Q: What is the target, and where does the binder sit?

A: It is a bacterial plasmid stabilization system protein. The binder, an antibody Fv, sits on a mostly helical surface with an adjoining strand and loops.

Q: Here is the target sequence: MNVKKVLVLKEAAMDLEEGRLFYDRKEKGIGDYFFNCLISDLESIKLYAGVHSKRFGFYRILSKRFPFAIYYEIDKEIARVIAILDMRRDPAWIRGKLSVRKIT

And the starting antibody: VH: QVQLVQSGAEVKKPGASVKVSCKASGYNSTIPGLNWMRQAPGQGLEWMGWIFRFLGQQTYADKFQGRVTFTLDTSISTAYMELSRLRSDDTAVYYCARPQPGGGKRYGFKIWGQGTLVTVSS VL: DVVMTQSPLSLPVTLGQPASISCRSSQSPPYSNGIFYLHWYLQKPGQSPQLLIYEVSNRVSGVPDRFSGSGSGTDFTLKISRVEAEDVGVYYCMQSLHDLDTFGQGTKLEIK

Folding the sequences together gives this model.
């Protein structure tokens, strides 16, 4: 399925900022690298939307460079990114995050 | 620590355009996303839309669709709101605002610009 | 589209007395867990709005505990247990739904 647009919801945009701050505390400059890698992963959704496996009721993409997962759903021709989470976190924590962001 | 500083008041004629700037300053002054509001004199707050730094993503409230444009210049940490084909009822104070950096699930706007009065008079 | 309706629109209060502001949403949130992204702001005279309460009932750090929020479904309430002179201003509820934000009309609180 080809989507025309990847839409990052406000919660997922804040997940990115949290990730940037986390990696910048490790070493200055890593936060910007994290952003760039995750944006590239997000852009890939235009090509591969709908072919990814699901987790917790959402399509999931694993980031190429970072231990993060991108969770999205498809509404018509729009892939809506609802979360960008550290996949090393407890699965119950991840499920909890996604349940509060589920649209329907 | 993050502050949003807006451009100064403007007086415009009907049919013109206005471009309001919103500069982030302080520690961690990046703008991952920014919301715009306005408030006509003696009236309530009205959300105009928001811009996400990446992916060329802008969302506009239906009322402003087709007349408003949000842009971002990341090199100077400055966002812009441009409103075209101004009418007298576009006279308002325009605000930029955002959630606290690193706030996670928080959607409230903790950080606000000081506001920019735009007066549209014939 | 979501419409947020506040009541009352004007609220004169005697200093030291309680105040209550209602906010009603035209739509129930679509989220399965019942979470409401509803926030309260105060705009003091001549100032930018300031966030008081987020996610219905959570006070922002530094907001006095005389402010409390409650509600669920479509009905939400902001209460001030004892109004002080510094509480004068216009109160707004705002609901965030699918990245669209909608403010109520505002409630002007004044000391009578």
């Amino acid at each position: 399925m080809n989507v025309k647009k990847v839409l990052v919801l406000k919660e997922a945009a804040m997940d990115l900022e949290e990730g940037r701050l986390f990696y910048d505390r490790k070493e200055k400059g890593i936060g910007d690298y994290f952003f760039n890698c995750l944006i590239s992963d997000l852009e890939s959704i235009k090509l591969y939307a709908g072919v990814h496996s699901k987790r917790f009721g959402f399509y999931r993409i694993l980031s190429k460079r970072f231990p993060f997962a991108i969770y999205y759903e498809i509404d018509k021709e729009i892939a809506r990114v609802i979360a960008i989470l550290d996949m090393r976190r407890d699965p119950a924590w991840i499920r909890g995050k996604l349940s509060v962001r589920k649209i329907t | 620590q993050v502050q949003l500083v807006q451009s100064g008041a403007e007086v415009k004629k009907p049919g013109a355009s206005v471009k309001v700037s919103c500069k982030a300053s302080g520690y961690n002054s990046t703008i991952p996303g920014l919301n715009w509001m306005r408030q006509a004199p003696g009236q309530g707050l009205e959300w105009m839309g928001w811009i996400f730094r990446f992916l060329g993503q802008q969302t506009y409230a239906d009322k402003f669709q087709g007349r408003v444009t949000f842009t971002l210049d990341t090199s100077i940490s400055t966002a812009y709101m441009e409103l075209s084909r101004l009418r007298s009822d576009d006279t308002a104070v325009y605000y930029c605002a955002r959630p606290q950096p690193g706030g996670g699930k928080r959607y409230g706007f903790k950080i606000w610009g000081q506001g920019t009065l735009v007066t549209v008079s014939s | 589209d979501v419409v947020m309706t506040q009541s009352p629109l004007s609220l004169p209060v005697t200093l030291g007395q309680p105040a209550s502001i209602s906010c009603r949403s035209s739509q129930s949130p679509p989220y399965s867990n019942g979470i409401f992204y509803l926030h309260w702001y105060l705009q003091k005279p001549g100032q930018s709005p300031q966030l008081l309460i987020y996610e219905v009932s959570n006070r922002v750090s530094g907001v006095p505990d005389r402010f409390s929020g409650s509600g669920s479904g479509t009905d939400f309430t902001l209460k001030i247990s004892r109004v002080e002179a510094e509480d004068v201003g216009v109160y707004y509820c705002m609901q965030s739904l699918h990245d669209l934000d909608t403010f109520g009309q505002g409630t002007k609180l004044e000391i009578k």

How should I read the results?

A: Every structure and binding outcome here is predicted, and none is measured. Numbering is sequential along each chain. Antibody residues are marked heavy or light; unmarked ones are the target's. Each mutant is built on and compared with the working design, the best so far.

Q: Heavy Arg98 in CDR-H3 forms a salt bridge with Glu17, and light Ser32 in CDR-L1 grazes Ser99 and Lys102. What happens to binding with heavy p.Arg98Tyr/light p.Ser32Trp?

A: It is predicted to stay put. Heavy Tyr98 hydrogen-bonds to Glu17, light Trp32 rests on Val100, and heavy Pro101 gains Met14, Glu17 and Leu21. These contacts may offset the lost bridge.

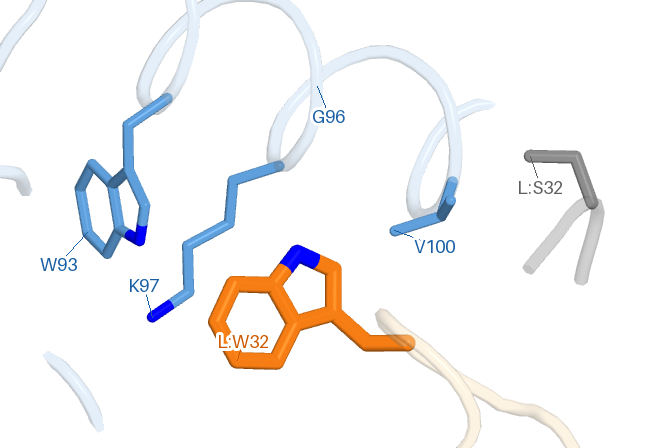
Light p.Ser32Trp near Trp93, Lys97 and Val100, with the old side chain gray, the new orange and target residues blue. These views use one predicted model apiece and draw its polar contacts as dashes; some don't hold up in repeat predictions, and the text doesn't count them.

Q: Heavy Gln58 in CDR-H2 skims Lys5, while light Tyr31 lies against Arg101 and Ile103. Is heavy p.Gln58Tyr/light p.Tyr31Trp worse than the working design?

A: Yes, predicted binding is worse. Heavy Tyr58 finds no steady partner, light Trp31 only grazes Lys102, and light Asp99 loses its packing. Lost light-chain contacts may explain it, though neither mutation is isolated.

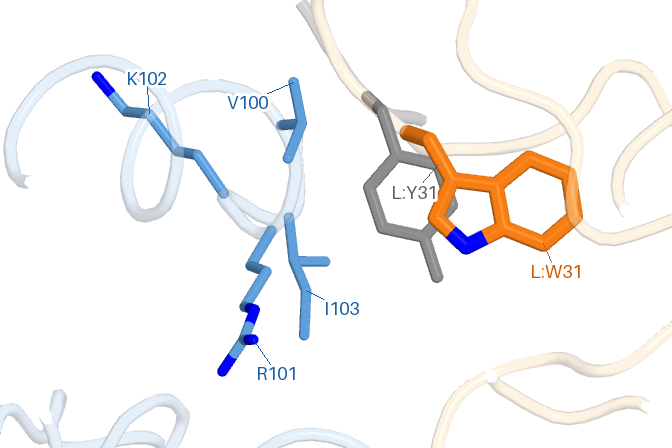
Light p.Tyr31Trp with Arg101, Lys102 and Ile103.

Q: Light Asp99 in CDR-L3 touches Leu9 and Lys10, hydrogen-bonds to the Lys10 backbone and sits near Glu11. Is light p.Asp99Asn favourable or unfavourable?

A: Neither; it looks neutral in the model. Asparagine keeps Leu9 and the hydrogen bond. Relief from Glu11's like charge may be balanced by lost packing against Lys10.

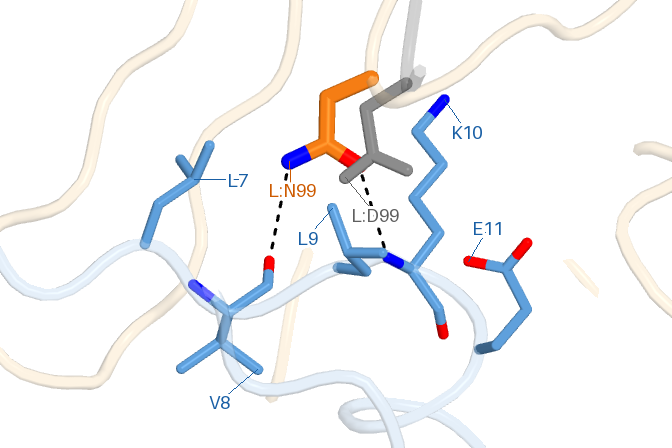
Light p.Asp99Asn with Leu9, Lys10 and Glu11.

Q: Heavy Phe54 in CDR-H2 nestles against Phe35 and Ile39, and heavy Gln58 skims Lys5. True or false: heavy p.Phe54Arg/p.Gln58Asn strengthens binding.

A: False; predicted binding gets weaker. Heavy Arg54 meets Val6 instead, heavy Asn58 still skims Lys5, and light Asp99 loses Leu9 and Lys10. A charged side chain probably suits this hydrophobic patch poorly, although both mutations could contribute.

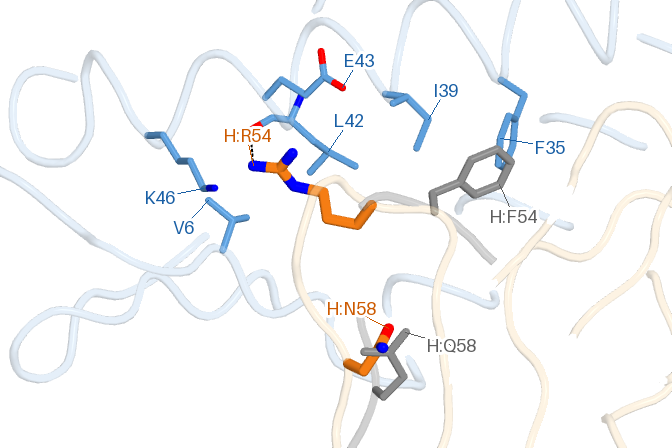
Heavy p.Phe54Arg/p.Gln58Asn with Val6, Phe35 and Ile39.

Q: Heavy Arg98 still bridges to Glu17, and light Asp99 touches Leu9 and Lys10. Does heavy p.Arg98Lys/light p.Asp99Asn favour binding or disfavour it?

A: It favours it in the prediction and becomes the working design. Heavy Lys98 hardly reaches Glu17, and light Asn99 keeps only Leu9. However, heavy Asn28 hydrogen-bonds to Arg20, heavy Pro32 meets Phe35, and heavy Pro101 meets Glu17. Since the light mutation alone looks neutral, the lysine probably matters, perhaps by letting nearby loops settle.

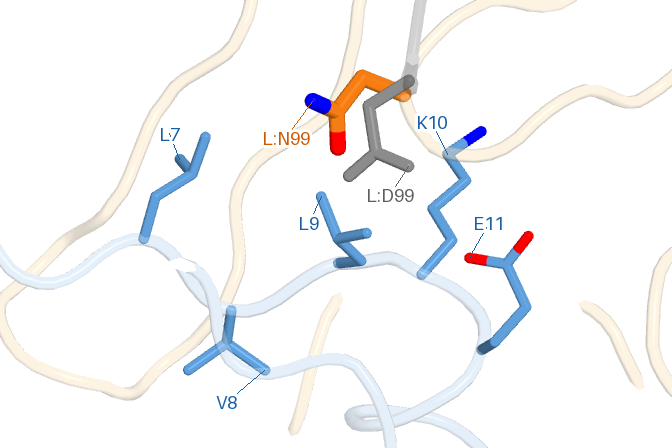
Light p.Asp99Asn beside the stretch from Leu7 to Glu11.

Q: Heavy Arg106 in CDR-H3 bridges to Asp15 and Glu18, touches Met14 and hydrogen-bonds to the Glu11 backbone. What happens with heavy p.Arg106Lys?

A: Modelled binding likely stays put. Lysine retains Met14 and Asp15, suggesting that arginine's extra bonds add little.

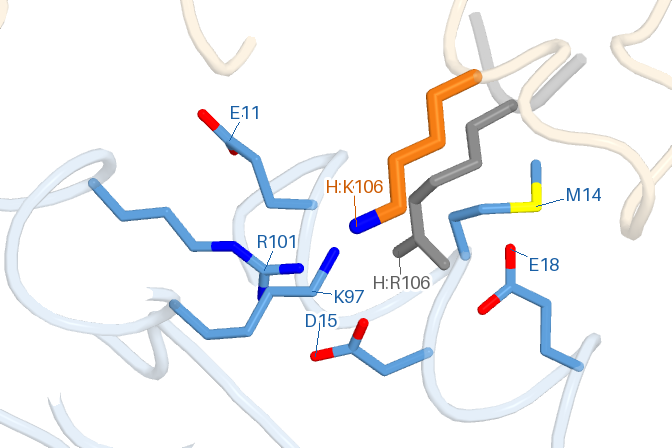
Heavy p.Arg106Lys with Glu11, Met14, Asp15 and Glu18.

Q: Heavy Pro32 in CDR-H1 rests on Glu17 and Phe35. Is heavy p.Pro32Leu worse at binding?

A: No, it is predicted to be better, and it is carried forward. Leucine keeps both contacts and adds Arg20, while heavy Lys98 bridges to Glu17. The longer nonpolar side chain plausibly fills this space better.

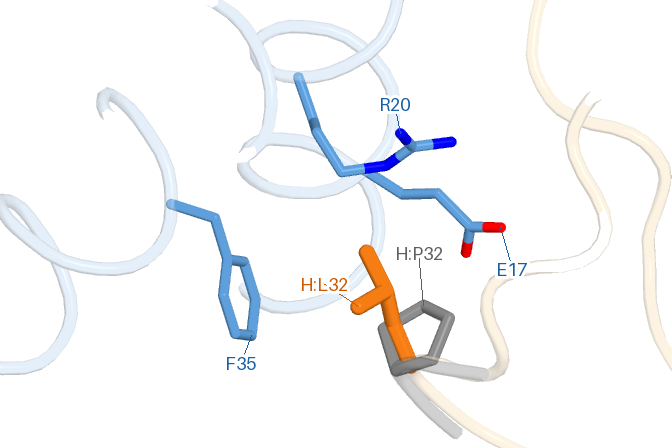
Heavy p.Pro32Leu with Glu17, Arg20 and Phe35.

Q: Heavy Leu32 now touches Glu17, Arg20 and Phe35, and heavy Tyr107 in CDR-H3 leans on Glu11. State whether heavy p.Leu32Glu/p.Tyr107Trp is favourable or unfavourable.

A: Strongly unfavourable, as modelled. Heavy Glu32 keeps Phe35 and bridges to Arg20, but puts negative charge beside Glu17. Heavy Trp107 touches Lys10 and Glu11, while light His98 loses a backbone hydrogen bond with Lys10. Repulsion, added bulk or both may be responsible.

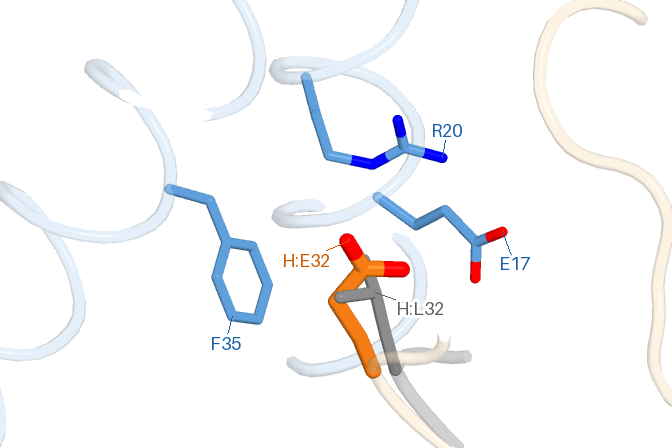
Heavy p.Leu32Glu with Glu17, Arg20 and Phe35.

Q: Heavy Gly102 in CDR-H3 just brushes Glu18. True or false: heavy p.Gly102His strengthens binding.

A: False; computed binding is essentially unchanged. Histidine also just brushes Glu18, so its ring apparently finds little to hold.

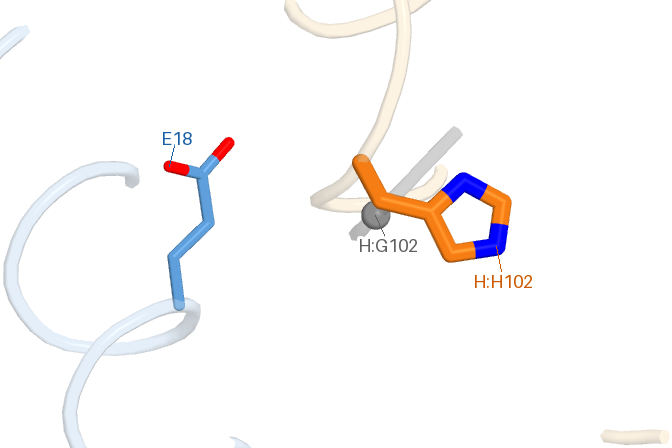
Heavy p.Gly102His beside Glu18.

Q: In CDR-H2, heavy Trp50 covers Lys10 and Ala13, while heavy Gln57 lies along Leu7 and Val8, hydrogen-bonding to the Val8 backbone. Does heavy p.Trp50Gln/p.Gln57Trp favour binding or disfavour it?

A: It is predicted to disfavour it greatly. No reliable pose emerges, so the new contacts cannot be read. Losing the aromatic packing, the backbone bond or both may be the cause.

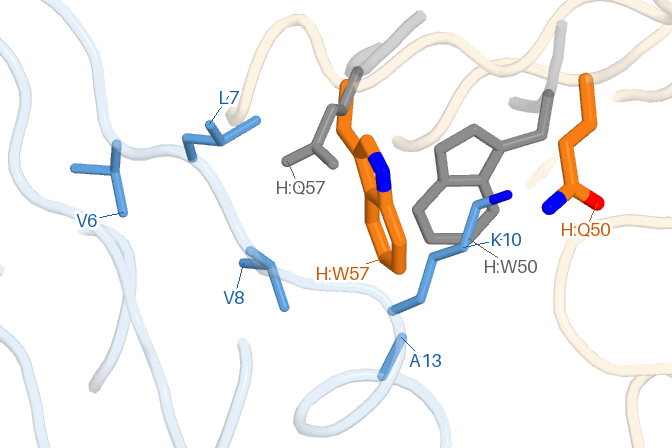
Heavy p.Trp50Gln/p.Gln57Trp with Leu7, Val8, Lys10 and Ala13.

Q: Heavy Leu55 in CDR-H2 sits against Glu43. What happens with heavy p.Leu55Asp?

A: Predicted binding goes up, making this the working design. Aspartate forms a salt bridge with Lys46, which seems to suit this charged spot better than nonpolar contact, even though light Tyr31 loses Arg101 and light Ile35 loses Val100.

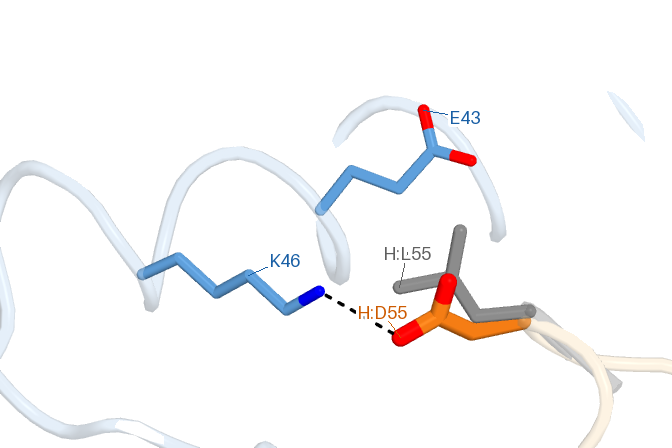
Heavy p.Leu55Asp with Glu43 and Lys46.

Q: Heavy Lys98 now scarcely reaches Glu17. Is heavy p.Lys98Arg worse than the working design?

A: Yes, it is modelled as worse, so lysine stays. Arginine restores the Glu17 salt bridge, but the heavy Gly102 backbone loses its hydrogen bond to Glu18. The bulkier group may hold the loop in a less suitable position.

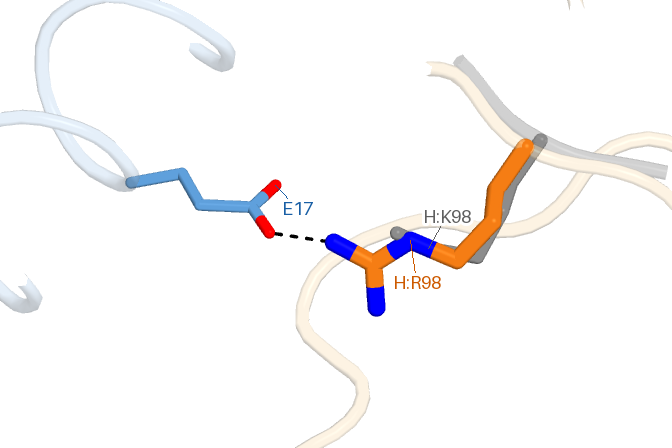
Heavy p.Lys98Arg beside Glu17.

Q: Light Asn33 in CDR-L1 rests on Val100. Is light p.Asn33Lys favourable or unfavourable?

A: Neither; the prediction looks neutral. Lysine touches Ser99 and Val100 but forms no salt bridge, so its charge probably goes unused.

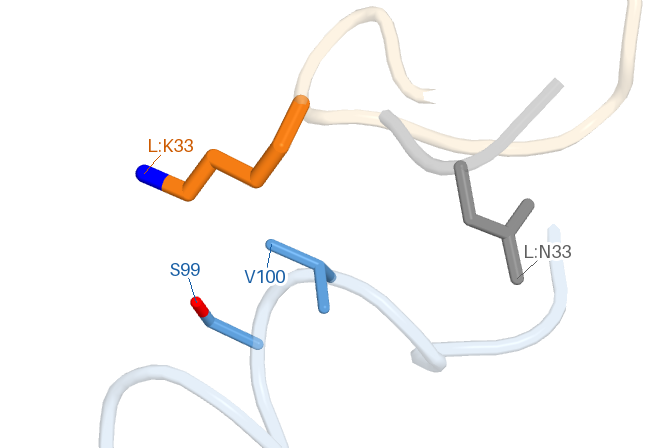
Light p.Asn33Lys with Ser99 and Val100.

Q: Heavy Thr59 in CDR-H2 grazes Leu7. True or false: heavy p.Thr59Ile strengthens binding.

A: False; expected binding is about the same. Isoleucine also only grazes Leu7, probably too lightly for its hydrophobicity to help.

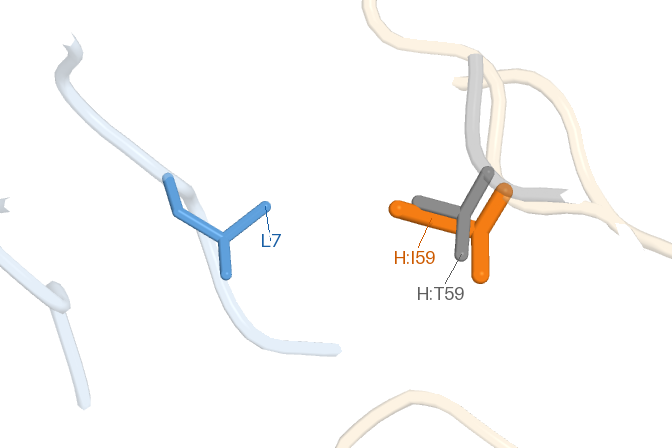
Heavy p.Thr59Ile beside Leu7.

Q: Light Tyr37 in CDR-L1 packs against Glu11 and hydrogen-bonds to it. Does light p.Tyr37His favour binding or disfavour it?

A: Neither, the model suggests. Histidine makes no lasting contact, but light Tyr31 picks up a hydrogen bond to Glu11, which may compensate.

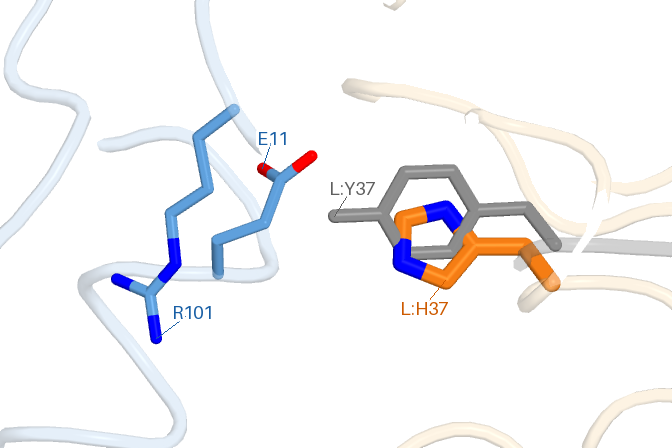
Light p.Tyr37His with Glu11 and Arg101.

Q: Light Asn33 still rests on Val100. What happens with light p.Asn33Gln?

A: Predicted binding holds steady. The longer amide keeps Val100 and apparently adds nothing.

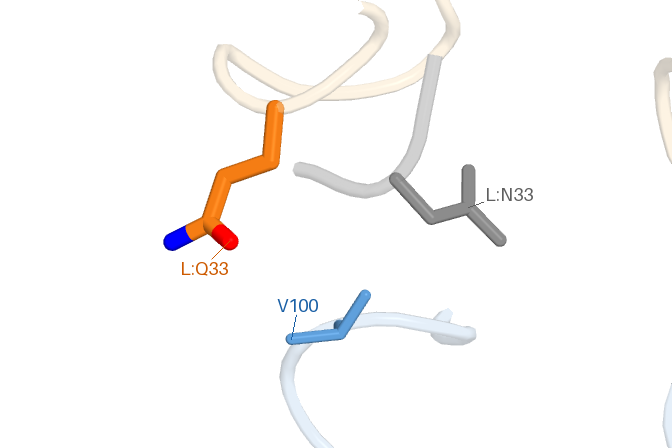
Light p.Asn33Gln beside Val100.

Q: Heavy Phe54 now contacts Val6, Val8, Ile39, Leu42 and Glu43, and light Ser32 hydrogen-bonds to the Ser99 backbone. Is heavy p.Phe54Val/light p.Ser32Arg worse at binding?

A: Yes, far worse in the prediction. Heavy Val54 hardly reaches Ile39 and Leu42, light Arg32 trades the hydrogen bond for contact with Thr104, and light His98 loses Leu9 and Lys10. Valine probably underfills the hydrophobic patch, though the arginine may share the blame.

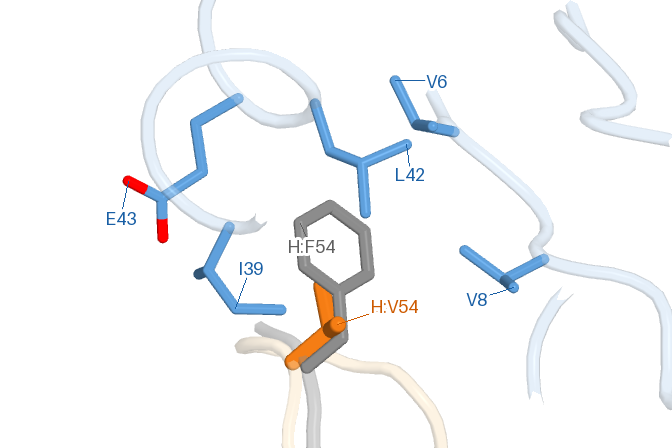
Heavy p.Phe54Val with Val6, Val8, Ile39, Leu42 and Glu43.

Q: Which design comes out best overall?

A: The one carrying heavy p.Pro32Leu/p.Leu55Asp/p.Arg98Lys and light p.Asp99Asn. It is predicted to bind far better than the start, with a confidently modelled interface.

Its sequence is: VH: QVQLVQSGAEVKKPGASVKVSCKASGYNSTILGLNWMRQAPGQGLEWMGWIFRFDGQQTYADKFQGRVTFTLDTSISTAYMELSRLRSDDTAVYYCAKPQPGGGKRYGFKIWGQGTLVTVSS VL: DVVMTQSPLSLPVTLGQPASISCRSSQSPPYSNGIFYLHWYLQKPGQSPQLLIYEVSNRVSGVPDRFSGSGSGTDFTLKISRVEAEDVGVYYCMQSLHNLDTFGQGTKLEIK

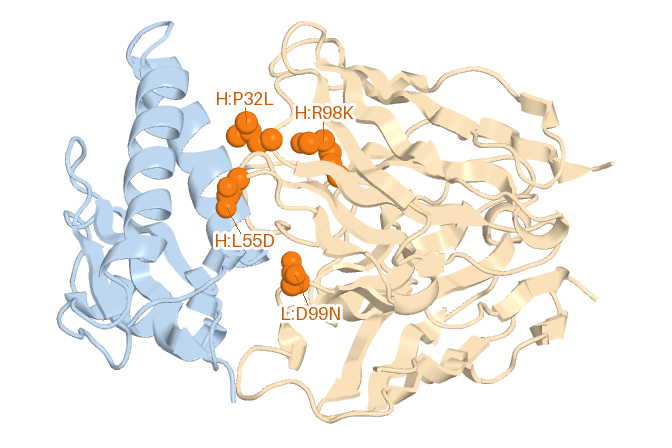
The final complex, with the target pale blue, the binder pale orange and side chains that differ from the start as orange spheres.

Q: So what does this target want from a binder?

A: The predictions favour an aromatic core in CDR-H2: heavy Phe54 among Val6, Val8, Ile39 and Leu42, and heavy Trp50 over Lys10 and Ala13, with heavy Gln57 bonding to the Val8 backbone. Support for these comes from paired mutations. Around the core, they favour nonpolar leucine at heavy 32 against Phe35, an acid at heavy 55 facing Lys46, and lysine over arginine at heavy 98. The modelled interface also pairs a positive charge at heavy 106 with Asp15, and light Asp101, which is never varied, with Lys10.

Heavy 59 and 102 and light 33 and 37 tolerate the substitutions tried without gain. The predictions caution against a small or charged residue at heavy 54, an acid beside Glu17, and replacing heavy Trp50 and Gln57 together. They also favour judging a salt bridge by what happens around it, since gaining one can accompany weaker predicted binding.